# Substitutions in a minibinder against chorismate mutase

A lone histidine sits near the N terminus of the target, a bacterial chorismate mutase. A 90-residue minibinder was modelled against it and the neighbouring helical surface. All structures and outcomes here came from prediction, and none from experiment.

Target sequence: MNSIKHIQNALDELDAEVQTILANWDIPLNEKDNLMLPILQQKKVLTQTLEDLTYLKNNPPKPNQPCGISKYRND

Starting binder: SPEARRVLRSLQALIAAMQEFPPYVHTEIFQPAKRQAKRNLRRLKASGLLDPDDVDMLIEALESGSPEALEEAGRLARELLAEVEAEEAS

The two are predicted to dock like this:
């Protein structure tokens, strides 16, 4: 499923951005936290999307039926 | 801007993923990612980092989910990303 690959690639890029910030000795720790927070928030959402895609890969939707994943996410 | 590049890269990946599924699936599995993408796009519009018309088109495409709208949005996102990357390279 190419959708999983697309999301994984985006997650890998977010991880690389975090590592670049952490490795930068010129950035004070409090500024590193501010730079990383939006990256980590975006990573959290894409991780959820990846989990949902993995579920859908194992439970493909059928024509004329709603996907069951929404009841799973409304808990 | 690093923020604009990050938002556009994630948007490009989301659009590519959504194109594999019909719109009724999008409300089931992409909803958190769509909400975050729209929120981020609105922030870029408010900050002047992206053209308001481009942002509106991208948001409308995410909300529609039609194959035609997603293909147009994918092209626009790639063009905008190329512009942002060119600015950072200069």
């Amino acid at each position: 499923m190419n959708s999983i690959k697309h999301i994984q690639n985006a997650l890998d890029e977010l991880d690389a951005e975090v590592q670049t910030i952490l490795a930068n000795w010129d950035i004070p720790l409090n500024e590193k936290d501010n730079l990383m927070l939006p990256i980590l928030q975006q990573k959290k959402v894409l991780t959820q999307t990846l989990e949902d895609l993995t579920y859908l890969k194992n439970n493909p939707p059928k024509p004329n039926q709603p996907c069951g994943i929404s009841k799973y996410r409304n808990d | 801007s690093p923020e604009a590049r990050r938002v556009l890269r994630s948007l490009q990946a989301l659009i590519a993923a959504m194109q594999e599924f019909p719109p009724y699936v999008h409300t089931e599995i992409f909803q958190p990612a769509k909400r975050q993408a729209k929120r981020n796009l609105r922030r870029l519009k408010a900050s002047g980092l992206l053209d308001p018309d481009d942002v509106d088109m991208l948001i409308e495409a995410l909300e529609s989910g039609s194959p035609e709208a997603l293909e147009e949005a994918g092209r626009l996102a790639r063009e905008l990303l190329a512009e942002v990357e060119a600015e950072e390279a200069s």

Each trial altered the parent sequence, meaning the best binder up to that point.

## Trial 1: A13I

Binder Ala13, in helix 1, packed on target His6. With A13I, predicted affinity was maintained relative to the parent sequence. Isoleucine also reached target Ile7 and Leu46, but the pose shifted and binder Ala16, Ala17 and Glu20 lost contacts, perhaps cancelling the gain. Alanine stayed.

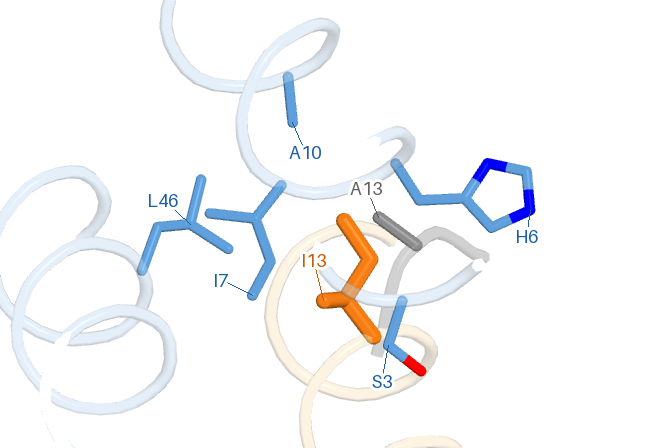
A13I near target His6, Ile7 and Leu46, with the old side chain gray, the new one orange and target residues blue. In every panel, a dashed line is a polar contact in that particular model; the text follows the consensus of the predictions, so the two can differ.

## Trial 2: I29R

Binder Ile29, in the loop after helix 1, packed on target Asp52, Leu53, Leu56 and Ile69. The computed outcome of I29R was negative for binding. Arginine formed a salt bridge with Asp52 and touched target Tyr55, but left the three aliphatic residues as the pose moved. The charge pair probably could not replace that hydrophobic packing, and isoleucine was retained.

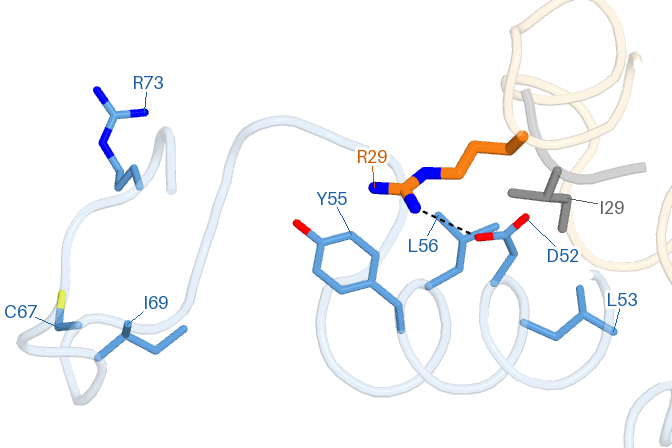
I29R among target Asp52, Leu53, Tyr55, Leu56 and Ile69.

## Trial 3: L14R

Binder Leu14, in helix 1, only grazed target Ile7. With L14R in place, the binder was predicted to underperform the parent sequence. It could not be placed reliably on the target, leaving the cause uncertain, though leucine may have supported the binder's own fold. L14R was dropped.

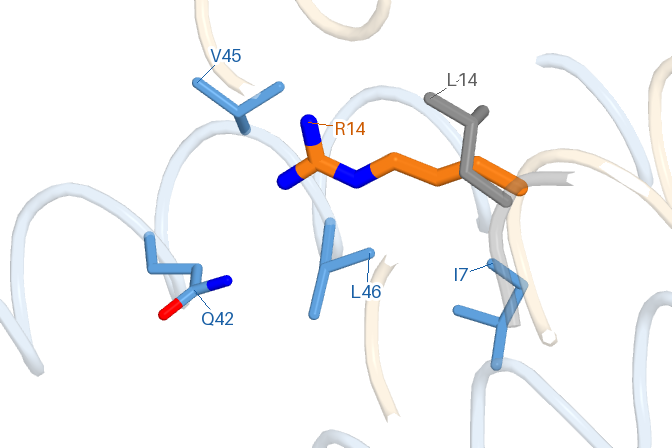
L14R near target Ile7, Gln42, Val45 and Leu46.

## Trial 4: Q36E

Binder Gln36, in helix 2, hydrogen-bonded to the backbone of target Gln41 and packed on Gln42 and Val45. Q36E brought no predicted change in binding. Glutamate kept only the Val45 contact, suggesting that the hydrogen bond had contributed little. The parent sequence stood.

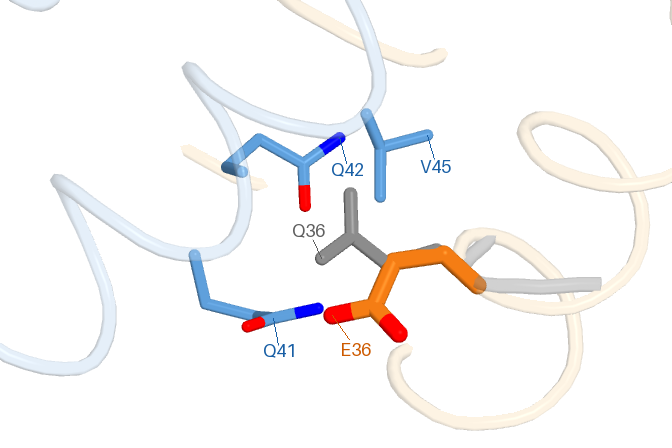
Q36E beside target Gln41, Gln42 and Val45.

## Trial 5: A16L+Q36Y

Binder Ala16 lay against target His6, and Gln36 against target Gln41, Gln42 and Val45. In silico, A16L+Q36Y raised affinity, and the variant became the parent sequence.

Leucine stayed on His6. Tyrosine packed on all three of glutamine's partners and hydrogen-bonded to Gln41 and the backbone of target Pro38, while binder Ser10 lost its hydrogen bond to Gln42. Both larger side chains plausibly buried more surface, but their contributions could not be separated.

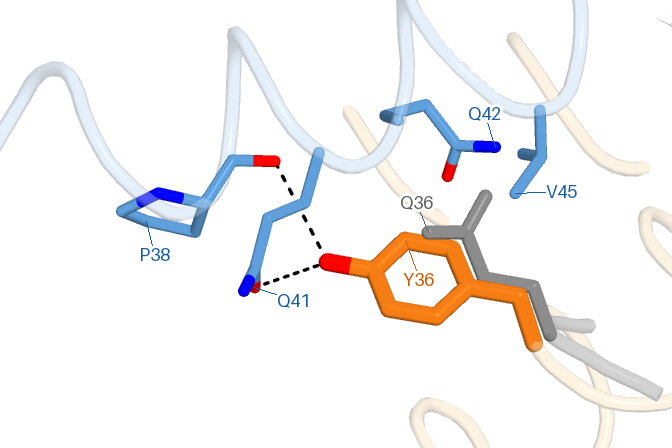
Q36Y with target Pro38, Gln41, Gln42 and Val45.

## Trial 6: L14P

Binder Leu14 had just its marginal contact with target Ile7. L14P sent predicted binding far below that of the parent sequence and was discarded. Proline made no stable target contact, and binder Tyr36 lost its bond to target Pro38. Lacking a backbone NH, proline likely disrupted helix 1.

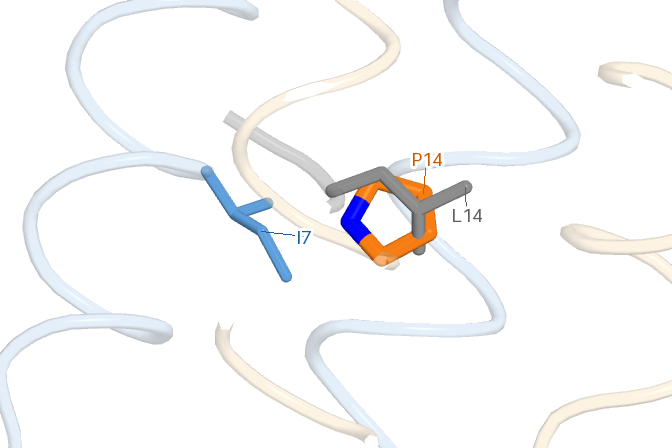
L14P near target Ile7.

## Trial 7: A17L+E28Q

Binder Ala17 packed on target Ser3 and Ile7, while Glu28, in the loop, touched target Cys67 and formed a salt bridge with Arg73. Predicted affinity decreased sharply following A17L+E28Q, and neither was kept.

Leucine exchanged Ile7 for target Leu53, and glutamine merely brushed target Gln65 and Tyr72. Binder Glu20, Ile29 and Tyr36 also lost contacts. Crowding at position 17 was one possible cause, though it was not tested separately.

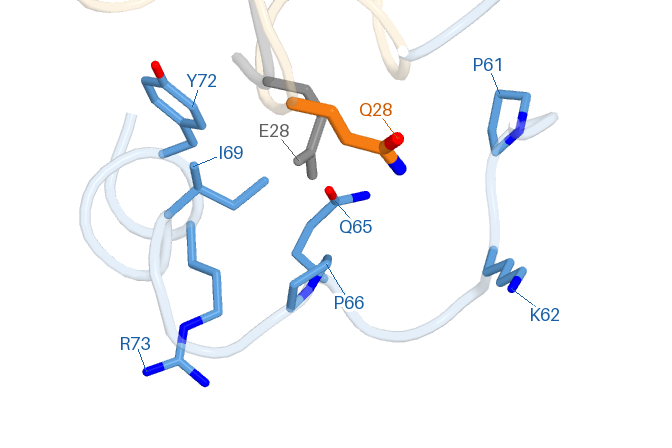
E28Q near target Gln65, Tyr72 and Arg73.

## Trial 8: S10W+Y24S

Binder Ser10 packed on target Gln42, and Tyr24, in the loop, lightly touched target Lys62 and Gln65. The calculation for S10W+Y24S came out negative for binding, leaving the parent sequence unchanged.

Tryptophan added target Leu46, serine had no lasting partner, and binder Ile29 slipped off target Asp52 and Ile69. Either added bulk in the helix or lost support in the loop could have been responsible.

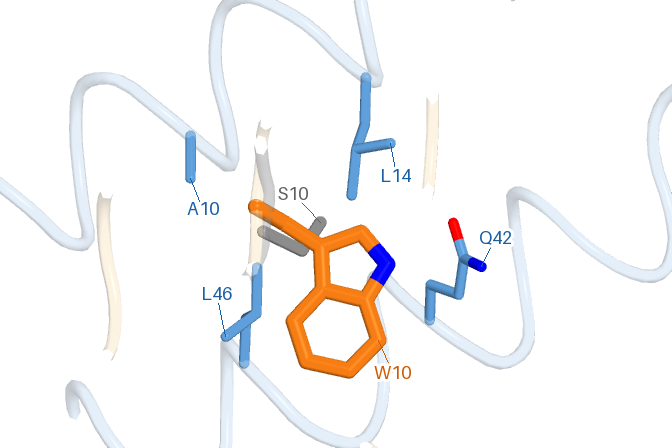
S10W near target Gln42 and Leu46.

## Trial 9: E28R

Binder Glu28 still touched target Cys67 and paired with Arg73. With E28R in place, the modelled binder outbound the parent sequence and replaced it. Arginine only skimmed target Asp52, Ile69 and Tyr72, and binder Glu20 and Tyr36 each lost a hydrogen bond. The contacts did not explain the gain, but the salt bridge appeared dispensable.

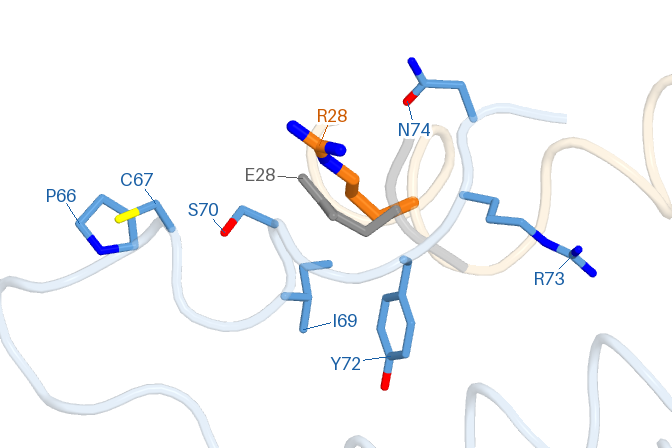
E28R near target Cys67, Ile69, Tyr72 and Arg73.

## Trial 10: L16G

Binder Leu16 packed on target His6. L16G gave a much worse predicted binder and was rejected. Glycine left the histidine and scarcely reached target Ser3. Lost packing and glycine's weak helix propensity probably both mattered.

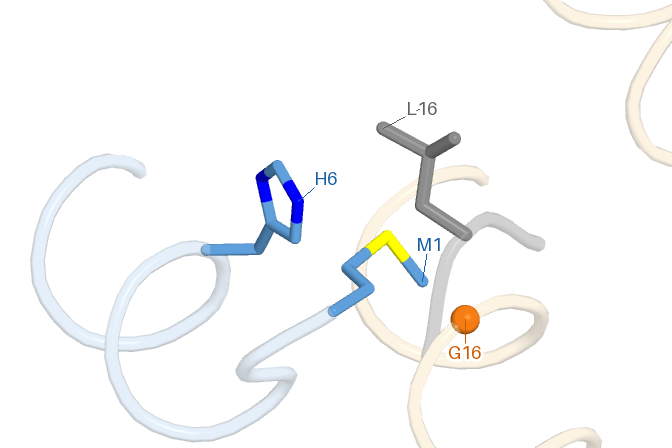
L16G beside target Met1 and His6.

## Trial 11: L14Y+Q31Y

Binder Leu14 grazed target Ile7, and Gln31, in helix 2, had no consistent partner. In silico, L14Y+Q31Y lowered affinity greatly and was set aside.

Tyr14 hydrogen-bonded to target Gln42 and packed on Leu46 and Thr49, while Tyr31 remained unengaged. The pose shifted, costing binder Ala17 and Phe30 contacts. Q31Y may have contributed, but all three replacements suggested that Leu14 helped maintain the binder's shape.

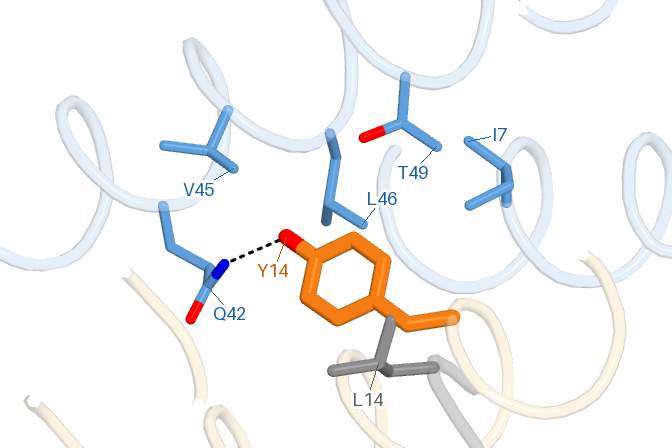
L14Y with target Ile7, Gln42, Leu46 and Thr49.

## Trial 12: F21A+Y36W

Binder Phe21, in the loop, packed on target Met1, Ser3, Leu53 and Leu56. Tyr36 hydrogen-bonded to target Gln41 and packed along Gln41, Gln42 and Val45. F21A+Y36W put expected binding far below that of the parent sequence, which was retained.

Alanine kept only a faint contact with Ser3, and tryptophan lost Gln41. Uncovering the two target leucines was plausibly costly, although either substitution could have caused the drop.

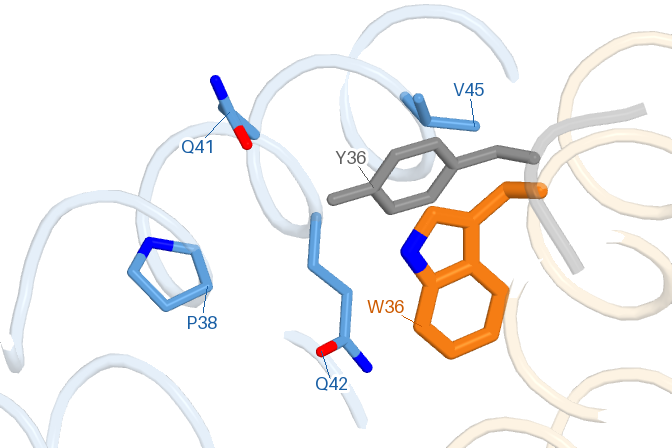
Y36W beside target Gln41, Gln42 and Val45.

## Trial 13: R6S

Binder Arg6, in helix 1, packed on target Leu14 and Ile39 and formed a salt bridge with Glu17. Predicted affinity decreased steeply following R6S, so arginine stayed.

Serine hardly reached these partners. Binder Arg5 picked up Glu17 without rescuing the design, suggesting that the packing of Arg6's long side chain mattered along with its charge.

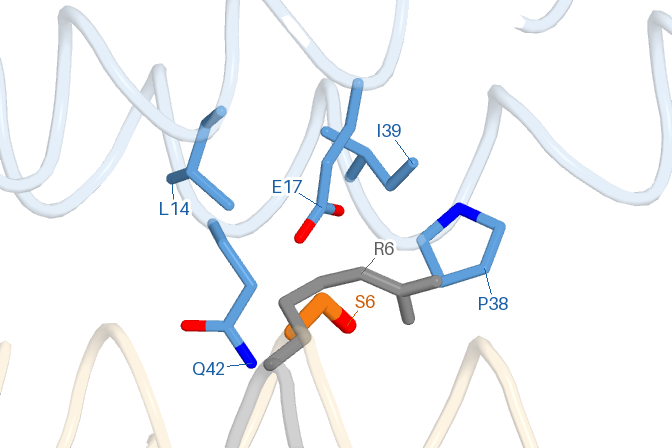
R6S facing target Leu14, Glu17 and Ile39.

## Trial 14: E20F+Y36K

Binder Glu20 packed on target Asn2 and Ser3 and hydrogen-bonded to the Ser3 backbone, while Tyr36 lay along target Gln41, Gln42 and Val45. The computed outcome of E20F+Y36K was strongly negative for binding, and both were discarded.

No trustworthy pose emerged, so the cause stayed unresolved. Phenylalanine could not supply glutamate's hydrogen bond, and lysine lacked tyrosine's flat packing surface.

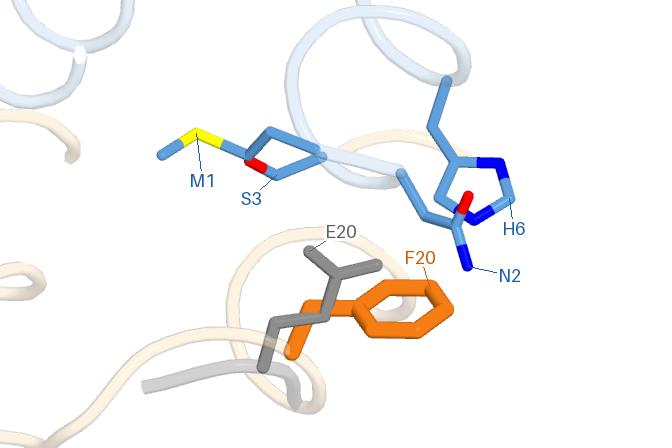
E20F, laid onto the earlier design's pose, near target Met1, Asn2, Ser3 and His6.

## Trial 15: Q12R

Binder Gln12, in helix 1, made no persistent target contact. With Q12R in place, the binder was predicted to roughly match the parent sequence. Arginine found no partner either, probably because the position faced solvent. Glutamine remained.

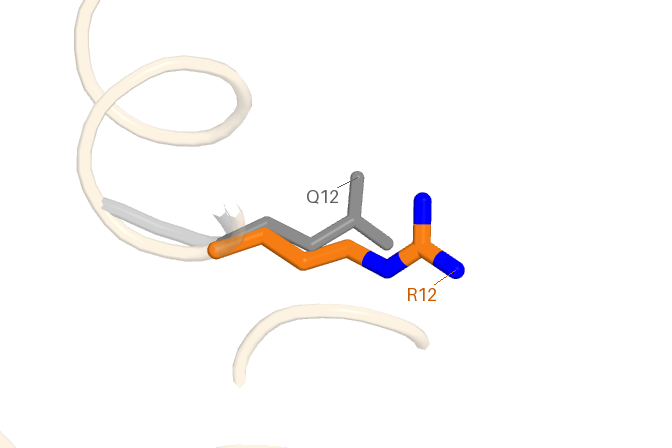
Q12R, with no target residue close enough to be drawn.

## Trial 16: R28P

Binder Arg28 skimmed target Asp52, Ile69 and Tyr72. R28P yielded a better predicted binder and was adopted. Proline packed on target Lys71. Binder Ala13 gained target His6 and Ile7, while Ala17 lost Ser3 and Ile7. Proline may have stiffened the loop, though that would not explain arginine's earlier advantage.

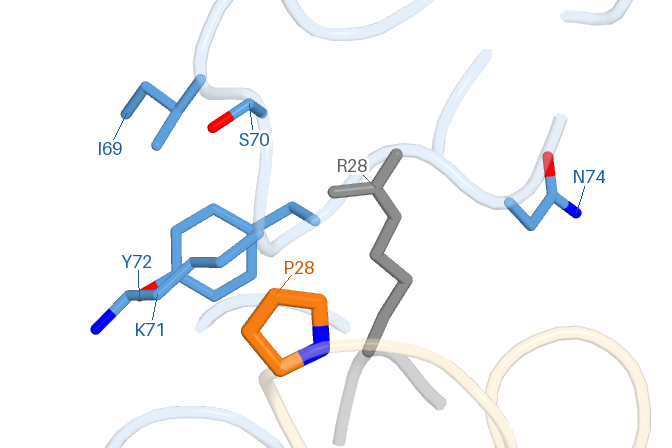
R28P near target Ile69, Lys71 and Tyr72.

## The resulting design

The best design carried A16L+E28P+Q36Y. It had a confidently modelled interface and was predicted to bind far better than the starting sequence.

Final binder: SPEARRVLRSLQALILAMQEFPPYVHTPIFQPAKRYAKRNLRRLKASGLLDPDDVDMLIEALESGSPEALEEAGRLARELLAEVEAEEAS

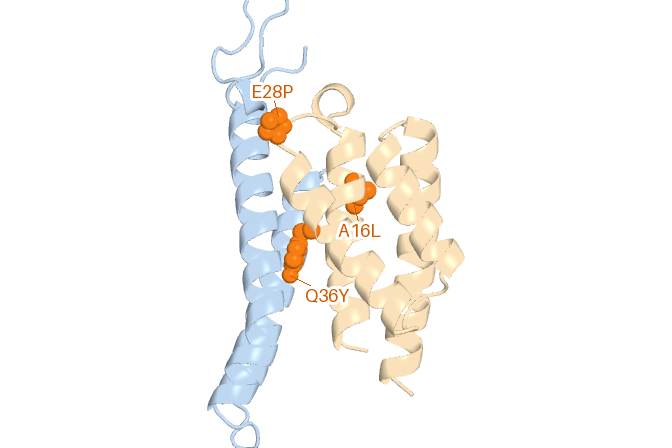
The whole final complex, target pale blue and binder pale orange, with side chains that differ from the start as orange spheres.

## What this target wants

On binder helix 1, the predictions favor a long, basic side chain at position 6, packing on target Leu14 and Ile39 and pairing with Glu17. Binder Arg5 and Arg9 added salt bridges to target Glu13. Leucine suited position 16, over target His6, and glutamate at position 20 hydrogen-bonded to target Ser3.

Around target Leu53 and Leu56, they favor hydrophobic side chains, supplied by binder Phe21, Ile29 and Phe30. Only Ile29 was tested alone. Proline was preferred at loop position 28, with binder Tyr24 nearby packing on target Leu56 and Tyr72 through Asn74. Tyrosine fitted position 36, along target Gln41, Gln42 and Val45, although its benefit was never isolated.

The predictions argue against shortening binder Arg6, placing glycine at position 16, introducing arginine at position 29, or replacing binder Leu14 despite its slight target contact. Extra contacts that came with a shifted pose brought no predicted gain.